# A minibinder against a bacterial amidohydrolase

The target is an amidohydrolase from Pseudomonadota, possibly a single domain of the full protein.

Target sequence: MIGAHLYPHWFDLPPDHAKYYPFYAKCCELGVPIQMQVGQSMVYAKEQPMRSVGRPILLDGIACDFPELKLIGIHVGIPWTDEMIAMAWKHENVFIGSDAHSPKYWPPAFVNYINSYGQDKVLFGTDFPVLGFKRTMDEVLALGLRADPLRKFLRDNALRVYAIK

The binding site combines a strand near the target's N-terminus, running from I2 to Y7, with a neighboring helical surface. That surface presents the aromatic residues W10, F11, Y20 and F23, together with K19, K26 and L30.

Starting binder, 84 residues: SAAPLAISGIISGNRVSVIFYPRPNGRFVPRVRVIDDDDEAVYSSPPAALAALGLDDLLEEVDEDDELTIDEALDLMTRIISRR

Predicted structure:
């Protein structure tokens, strides 16, 4: 059971750049899901600020080109959460990974998505198979999610995406 | 989770990550982390743990002083996942 993580901001190349495609093709062939860092880069260095090169809409072409490649947009795609939800809704092979901390900052639309038509699409934490911290778990439980979406979010979706029996 | 390029999995009951750390010159250095049952990172490159996981011969291709381009890092990552 293997998963990959790609952070396009560090490469200053958007996630749909041709340079990544051989890697995407191999992951697709081997059934290795990719956690894709999309959204705003939060890395700051005064001498060399990092560009935010990965808007969630850029997953669209990748998902079309590799329909069997499982793509997980991490950090909710913030601040472009609507794009992240749109990609997960449109593409069967696109999923959303939440941060392991600070659910109080999640947009209300995202919480509603987990609890409704997106209940099969969102994974808790970005370091599967490692679950998040105790404090974050308490905050997740306080969100008031319905029982089935909560179980899917915390466990079942990750087991399915990573093909764990 | 902030790593520019990584692969993680469970190998022989251990959580293992191969992480490519960025260097100022735009190159990357691979490191292996093994995390035990207590969620403690055990080692980047313990020889006995690497041998038990079957990763020692693959990582011998990369000198600890080697700095990889993005193309080389992606190629190495592709070969690592192919060996699973």
């Amino acid at each position: 059971m293997i998963g990959a993580h790609l952070y396009p901001h560090w490469f200053d190349l958007p996630p749909d750049h041709a340079k990544y495609y051989p890697f995407y093709a191999k992951c697709c062939e081997l059934g290795v899901p990719i956690q894709m860092q999309v959204g705003q880069s939060m890395v700051y260095a005064k001498e060399q600020p990092m560009r935010s090169v990965g808007r969630p809409i850029l997953l669209d072409g990748i998902a079309c080109d590799f329909p069997e490649l499982k793509l997980i947009g991490i950090h909710v795609g913030i601040p472009w959460t609507d794009e992240m939800i749109a990609m997960a809704w449109k593409h069967e092979n696109v999923f959303i990974g939440s941060d392991a901390h600070s659910p109080k900052y999640w947009p209300p639309a995202f919480v509603n998505y987990i609890n409704s038509y997106g209940q099969d699409k969102v994974l808790f934490g970005t370091d599967f198979p490692v679950l998040g911290f105790k404090r974050t778990m308490d905050e997740v439980l306080a969100l008031g999610l319905r029982a089935d979406p909560l179980r899917k979010f915390l466990r079942d979706n990750a087991l399915r995406v990573y093909a764990i029996k | 989770s902030a790593a520019p390029l990584a692969i993680s999995g469970i190998i022989s009951g251990n959580r293992v990550s191969v992480i490519f750390y960025p260097r100022p010159n735009g190159r990357f250095v691979p490191r292996v982390r093994v995390i035990d049952d207590d969620d403690e990172a055990v080692y980047s490159s313990p020889p006995a743990a690497l041998a038990a996981l079957g990763l020692d011969d693959l990582l011998e291709e990369v000198d600890e002083d080697d700095e990889l381009t993005i193309d080389e890092a992606l190629d190495l990552m592709t070969r690592i996942i192919s060996r699973r």

The binder's first strand pairs with the target's strand through backbone hydrogen bonds, while its third helix lies across the helical surface. Every structure and outcome here is a computed prediction, not an experimental measurement. Each mutant is built on, and compared with, the best design so far, called the incumbent. Replacements always refer to the binder.

## The first strand and its neighbors

The first mutant combines A3S and S8H. Binder A3, in a loop, grazes target Y7, and binder S8 shares a backbone hydrogen bond with target G3. With these replacements, the complex is predicted to stay about as stable as before, so neither is kept. S3 brushes target Y7 and W10, H8 retains the bond, and binder I7 loses target I2. Strand pairing uses main-chain atoms, which may explain the tolerance at position 8.

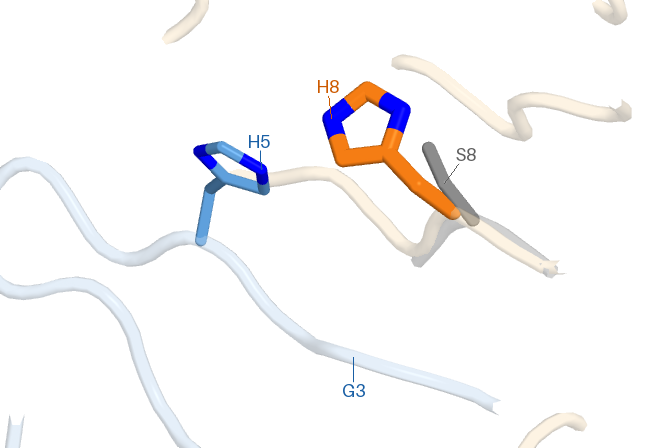
S8H beside target G3 and H5, with the old side chain in gray, the new one in orange and target residues in blue. Only one of the repeated predictions is pictured each time, with dashes for its possible hydrogen bonds; the discussion ignores those that don't recur across predictions.

L5M alters a first-strand leucine that rests against target F23. With L5M, the binder is predicted to hold the target more firmly, and this mutant becomes the incumbent. M5 lies against target L6 and F11, while binder I7 shifts from target I2 to target A4 and F23. Binder A2 loses its hydrogen bond to target W10. Unbranched, flexible methionine plausibly fits between these hydrophobic residues more easily than leucine.

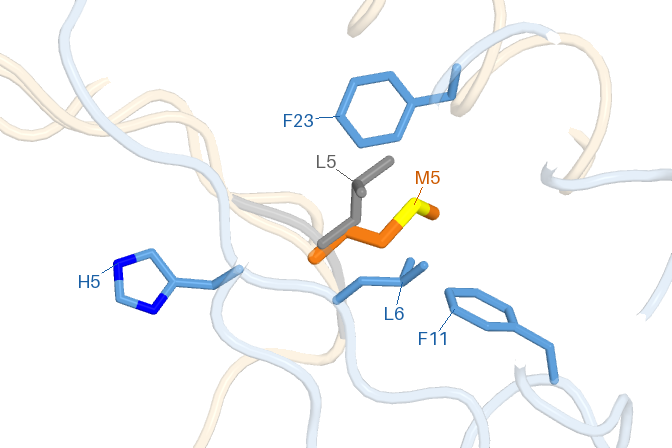
L5M with target H5, L6, F11 and F23.

A2N replaces a loop alanine that now only skims target W10. Predicted binding under A2N is essentially preserved, and the incumbent stays. The backbone of N2 regains the hydrogen bond to W10, but a bond at this probably exposed chain end seems to be worth little.

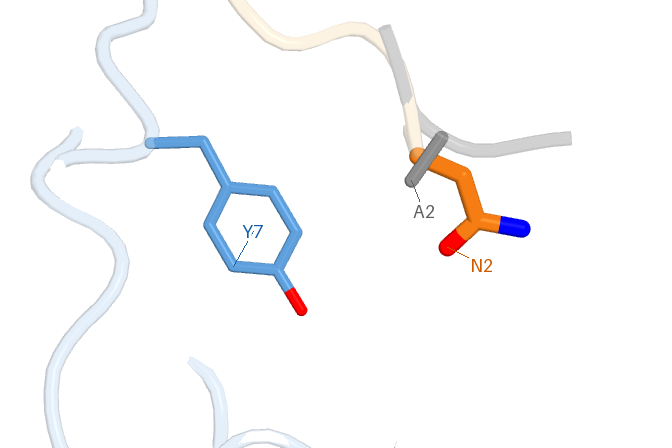
A2N near target Y7.

The next mutant pairs P4A with I70V. Binder P4 pairs with the backbone of target Y7 and leans on W10; binder I70, in the third helix, touches target F11 and K19. Owing to the pair, the modelled complex strengthens, and both are carried forward. A4 keeps the proline's contacts and adds target F11, while V70 keeps F11 but leaves K19. Binder M5 gains target F23, and binder I81 trades target C27 and L30 for V32. Removing proline may relax the strand, or valine may seat the helix better, but neither replacement is isolated.

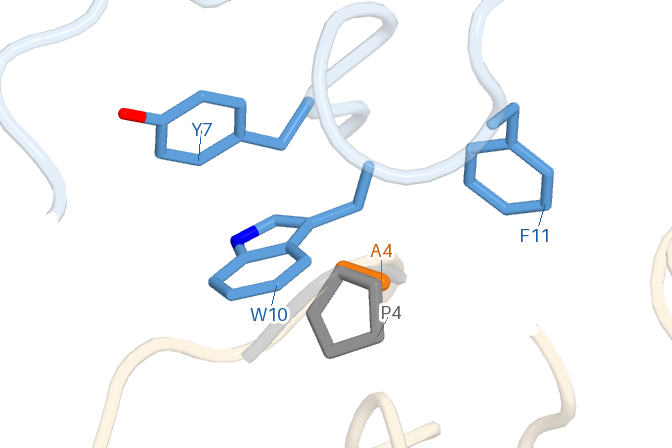
P4A with target Y7, W10 and F11.

A6S changes a residue paired with the backbone of target H5. With A6S, the binder is expected to hold the target about as firmly, and alanine stays. S6 keeps the pairing, and binder R15 picks up target P129. Here too the main chain appears to do the work.

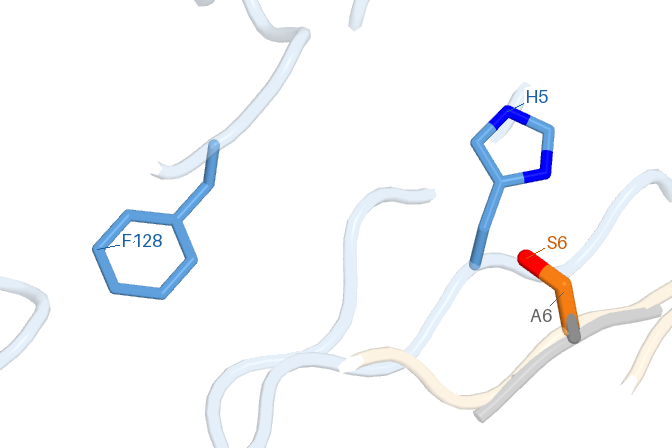
A6S with target H5 and F128.

## The third strand and the chain ends

F28Y adds a hydroxyl to a third-strand ring that sits against target W10 and F11. Binding under F28Y is predicted to be impaired, so F28 remains. Y28 keeps F11 and hydrogen-bonds to the backbone of W10, but no longer packs against that residue. Binder I7 also loses target F23, although the helix gains contacts with target K26 and L30. The new bond probably fails to repay the lost packing and the cost of stripping water from the hydroxyl.

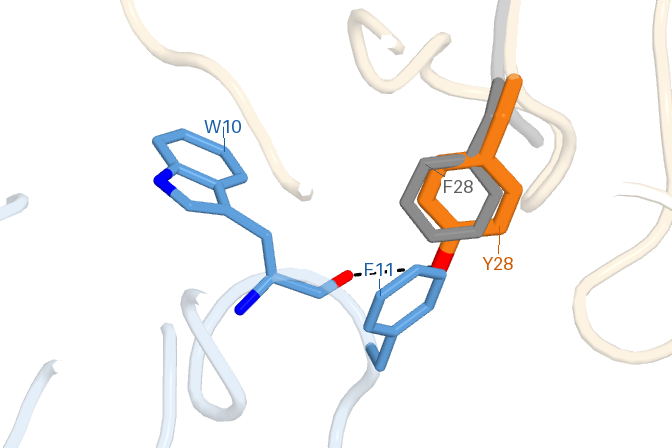
F28Y with target W10 and F11.

A3T and R84H come together. Binder A3 lightly brushes target H5, Y7 and W10, and the C-terminal R84 rests on target I2. With both in place, the predicted complex is about as strong as before, and the incumbent is retained. T3 remains peripheral, H84 still meets I2, and binder I7 loses target F23. Trading one polar side chain for another beside an isoleucine may offer little.

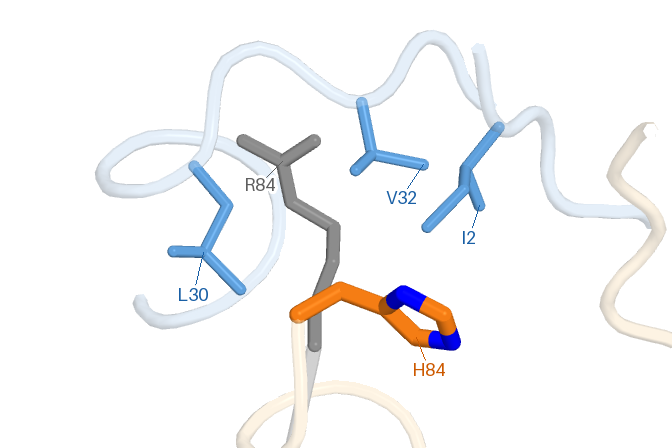
R84H with target I2, L30 and V32.

R84L changes that same arginine, lying on target I2, by itself. With R84L, the binder is predicted to hold the target far more firmly, making this the new incumbent. L84 also packs against I2. Along the helix, binder T78 takes over target K26 from binder S82, and binder I81 regains target L30. Leucine offers I2 a wholly nonpolar partner, as neither arginine nor histidine does, and may thereby anchor the end of the helix.

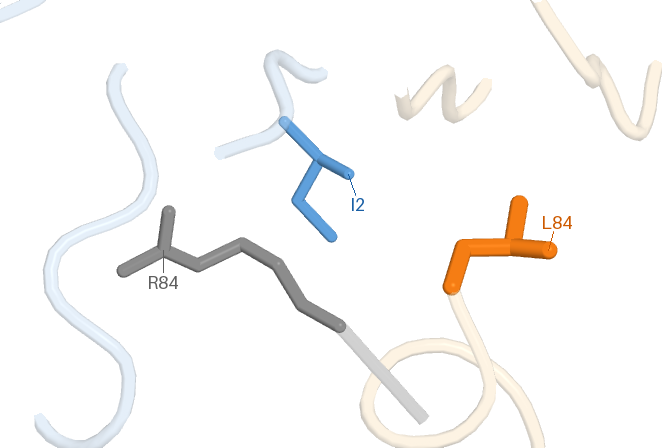
R84L beside target I2, with the old binder laid onto the new pose.

## The third helix and the strand beside it

The next mutant carries I7V and V70M. Binder I7 contacts target A4 and F23, and binder V70 contacts target F11. Predicted binding under this pair is impaired, and both are dropped. V7 only grazes target G3 and A4, whereas M70 spreads over target F11, L13, K19 and Y20. Binder M5 loses target F23, binder F28 loses target W10, and a hydrogen bond present in the incumbent, from binder R15 to the backbone of target F128, disappears. A gap at position 7 or crowding at 70 could be responsible.

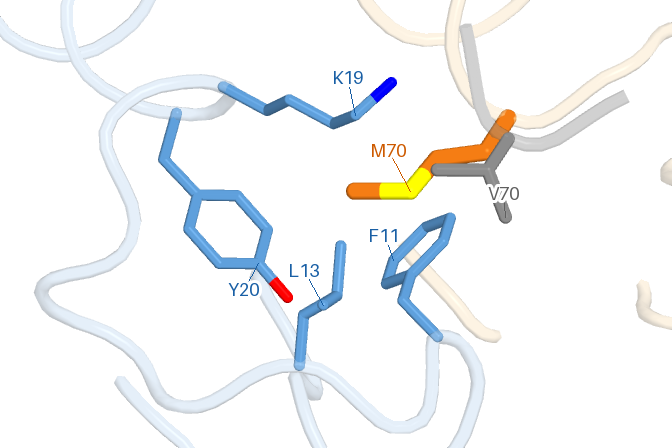
V70M, made alongside I7V, with target F11, L13, K19 and Y20.

S82A removes the hydroxyl from a helix residue that scarcely reaches target L30. Owing to S82A, the modelled complex weakens, so serine stays. A82 gains target K26, while binder R15 loses its bond to target F128. The local contacts do not explain this result.

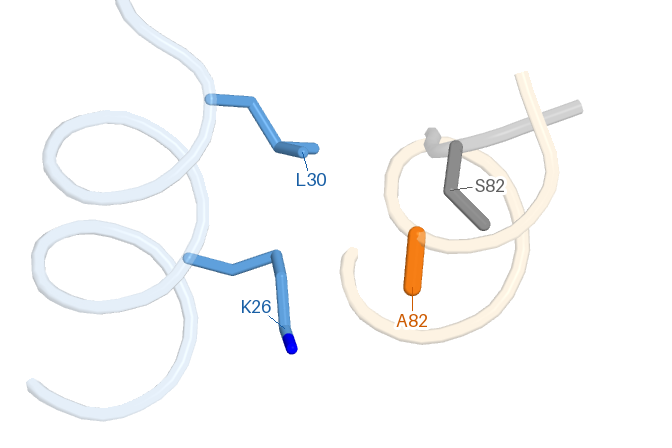
S82A with target K26 and L30.

V70M now appears alone, replacing the valine against target F11. With V70M, the binder is expected to hold the target less firmly, and V70 remains. M70 again reaches target F11, L13, K19 and Y20, but binder I7 loses target F23, binder F28 loses target W10, and the R15 bond breaks. The longer side chain seems to gain its contacts by displacing others. It could therefore account for the earlier double mutant's decline, leaving the effect of I7V unsettled.

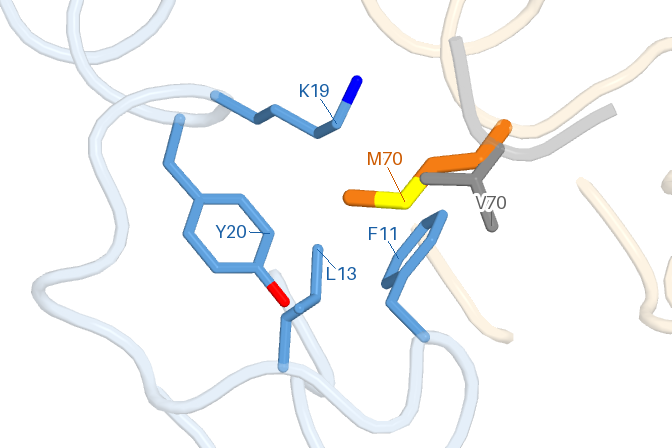
V70M alone, with target F11, L13, K19 and Y20.

M77I alters a helix methionine lying on target F23. Binding under M77I is computed to be impaired, and the replacement is discarded. I77 still touches F23, but binder M5 no longer does, and the R15 bond is lost. Isoleucine branches close to the backbone and may accommodate the ring less well than methionine.

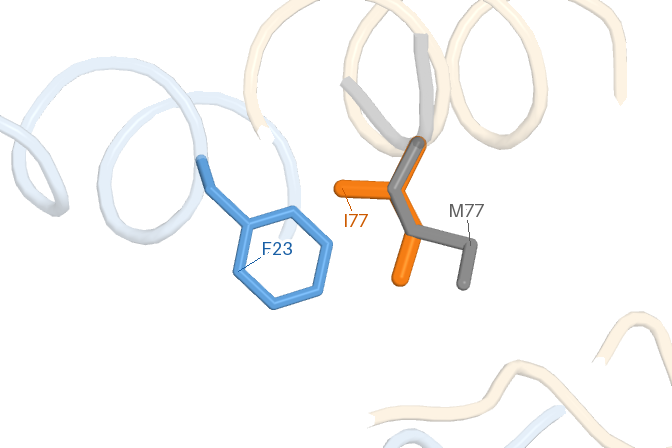
M77I against target F23.

M5L restores the starting leucine where methionine contacts target L6, F11 and F23. Owing to M5L, the complex is predicted to weaken, so M5 stays. L5 touches the same residues, yet binder I7 and I81 both lose target F23, and the R15 bond goes. As with the earlier L5M, methionine is favored, probably because its shape lets its neighbors settle around F23.

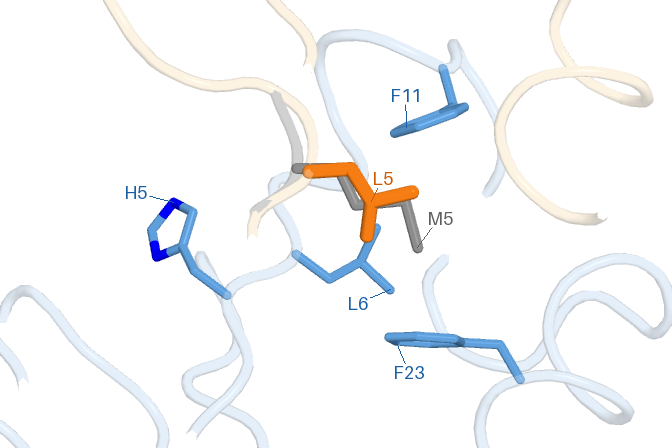
M5L with target H5, L6, F11 and F23.

A6S returns, now with I81V. Binder A6 pairs with target H5, and binder I81 contacts target F23, K26, L30 and V32. With both replacements, the binder is predicted to hold the target less firmly, and neither is kept. S6 preserves the pairing, but V81 reaches only K26 and V32, and the R15 bond is lost. Since A6S alone was neutral in an earlier incumbent, the shortened side chain at 81 is the likelier cause.

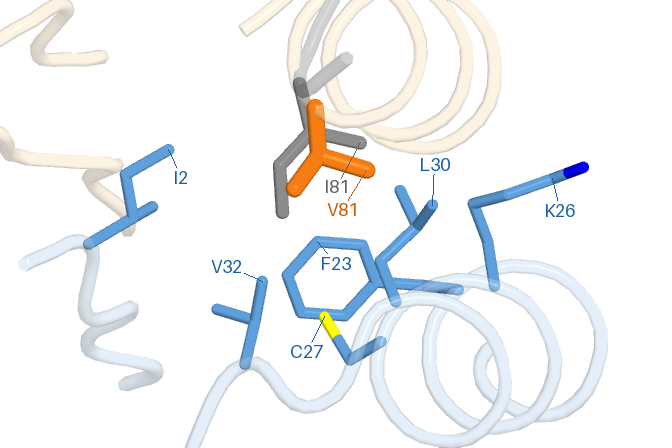
I81V with target I2, F23, K26, C27, L30 and V32.

I7M replaces the strand isoleucine that touches target A4 and F23. Predicted binding under I7M is severely impaired, and I7 stays. M7 keeps target A4 but contacts V32 instead of F23. Binder T78 also loses F23, binder A2 loses target W10, and the R15 bond disappears. Isoleucine favors strand geometry and probably fills this space in a way that the longer, more mobile methionine cannot.

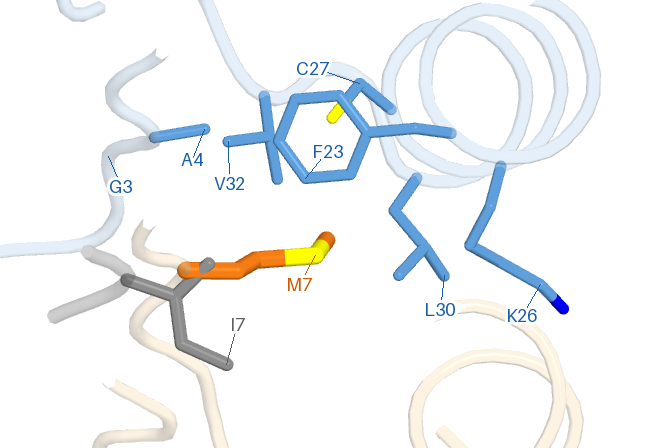
I7M with target G3, A4, F23, K26, C27, L30 and V32.

## The interface as a whole

The best design carries P4A, L5M, I70V and R84L. It is predicted to bind far better than the starting binder, and its interface is modelled with confidence.

Final sequence: SAAAMAISGIISGNRVSVIFYPRPNGRFVPRVRVIDDDDEAVYSSPPAALAALGLDDLLEEVDEDDELTVDEALDLMTRIISRL

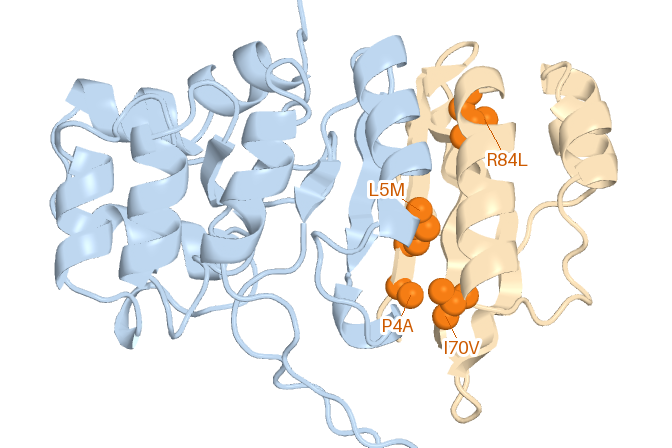
The final complex, with the target in pale blue, the binder in pale orange and side chains that differ from the start as orange spheres.

The predictions favor a strand that pairs binder positions 4, 6 and 8 with target Y7, H5 and G3, supported by closely fitted hydrophobic side chains. Around target F23, they prefer methionine at binder positions 5 and 77 and isoleucine at 7 and probably 81. Target W10 and F11 suit phenylalanine at 28, with alanine at 4 and valine at 70 favored as a pair. Target I2 is best matched by leucine at 84.

The favored design also retains S82, a salt bridge from binder D71 to target K19, and the bond from binder R15 to target F128. That bond vanishes in many weaker mutants, though its own contribution is untested. The polar replacements tried at 2, 3, 6 and 8 bring no predicted gain. The predictions argue against a hydroxyl at 28, a long side chain at 70, and swaps that loosen the packing around target F23, even when they add contacts elsewhere.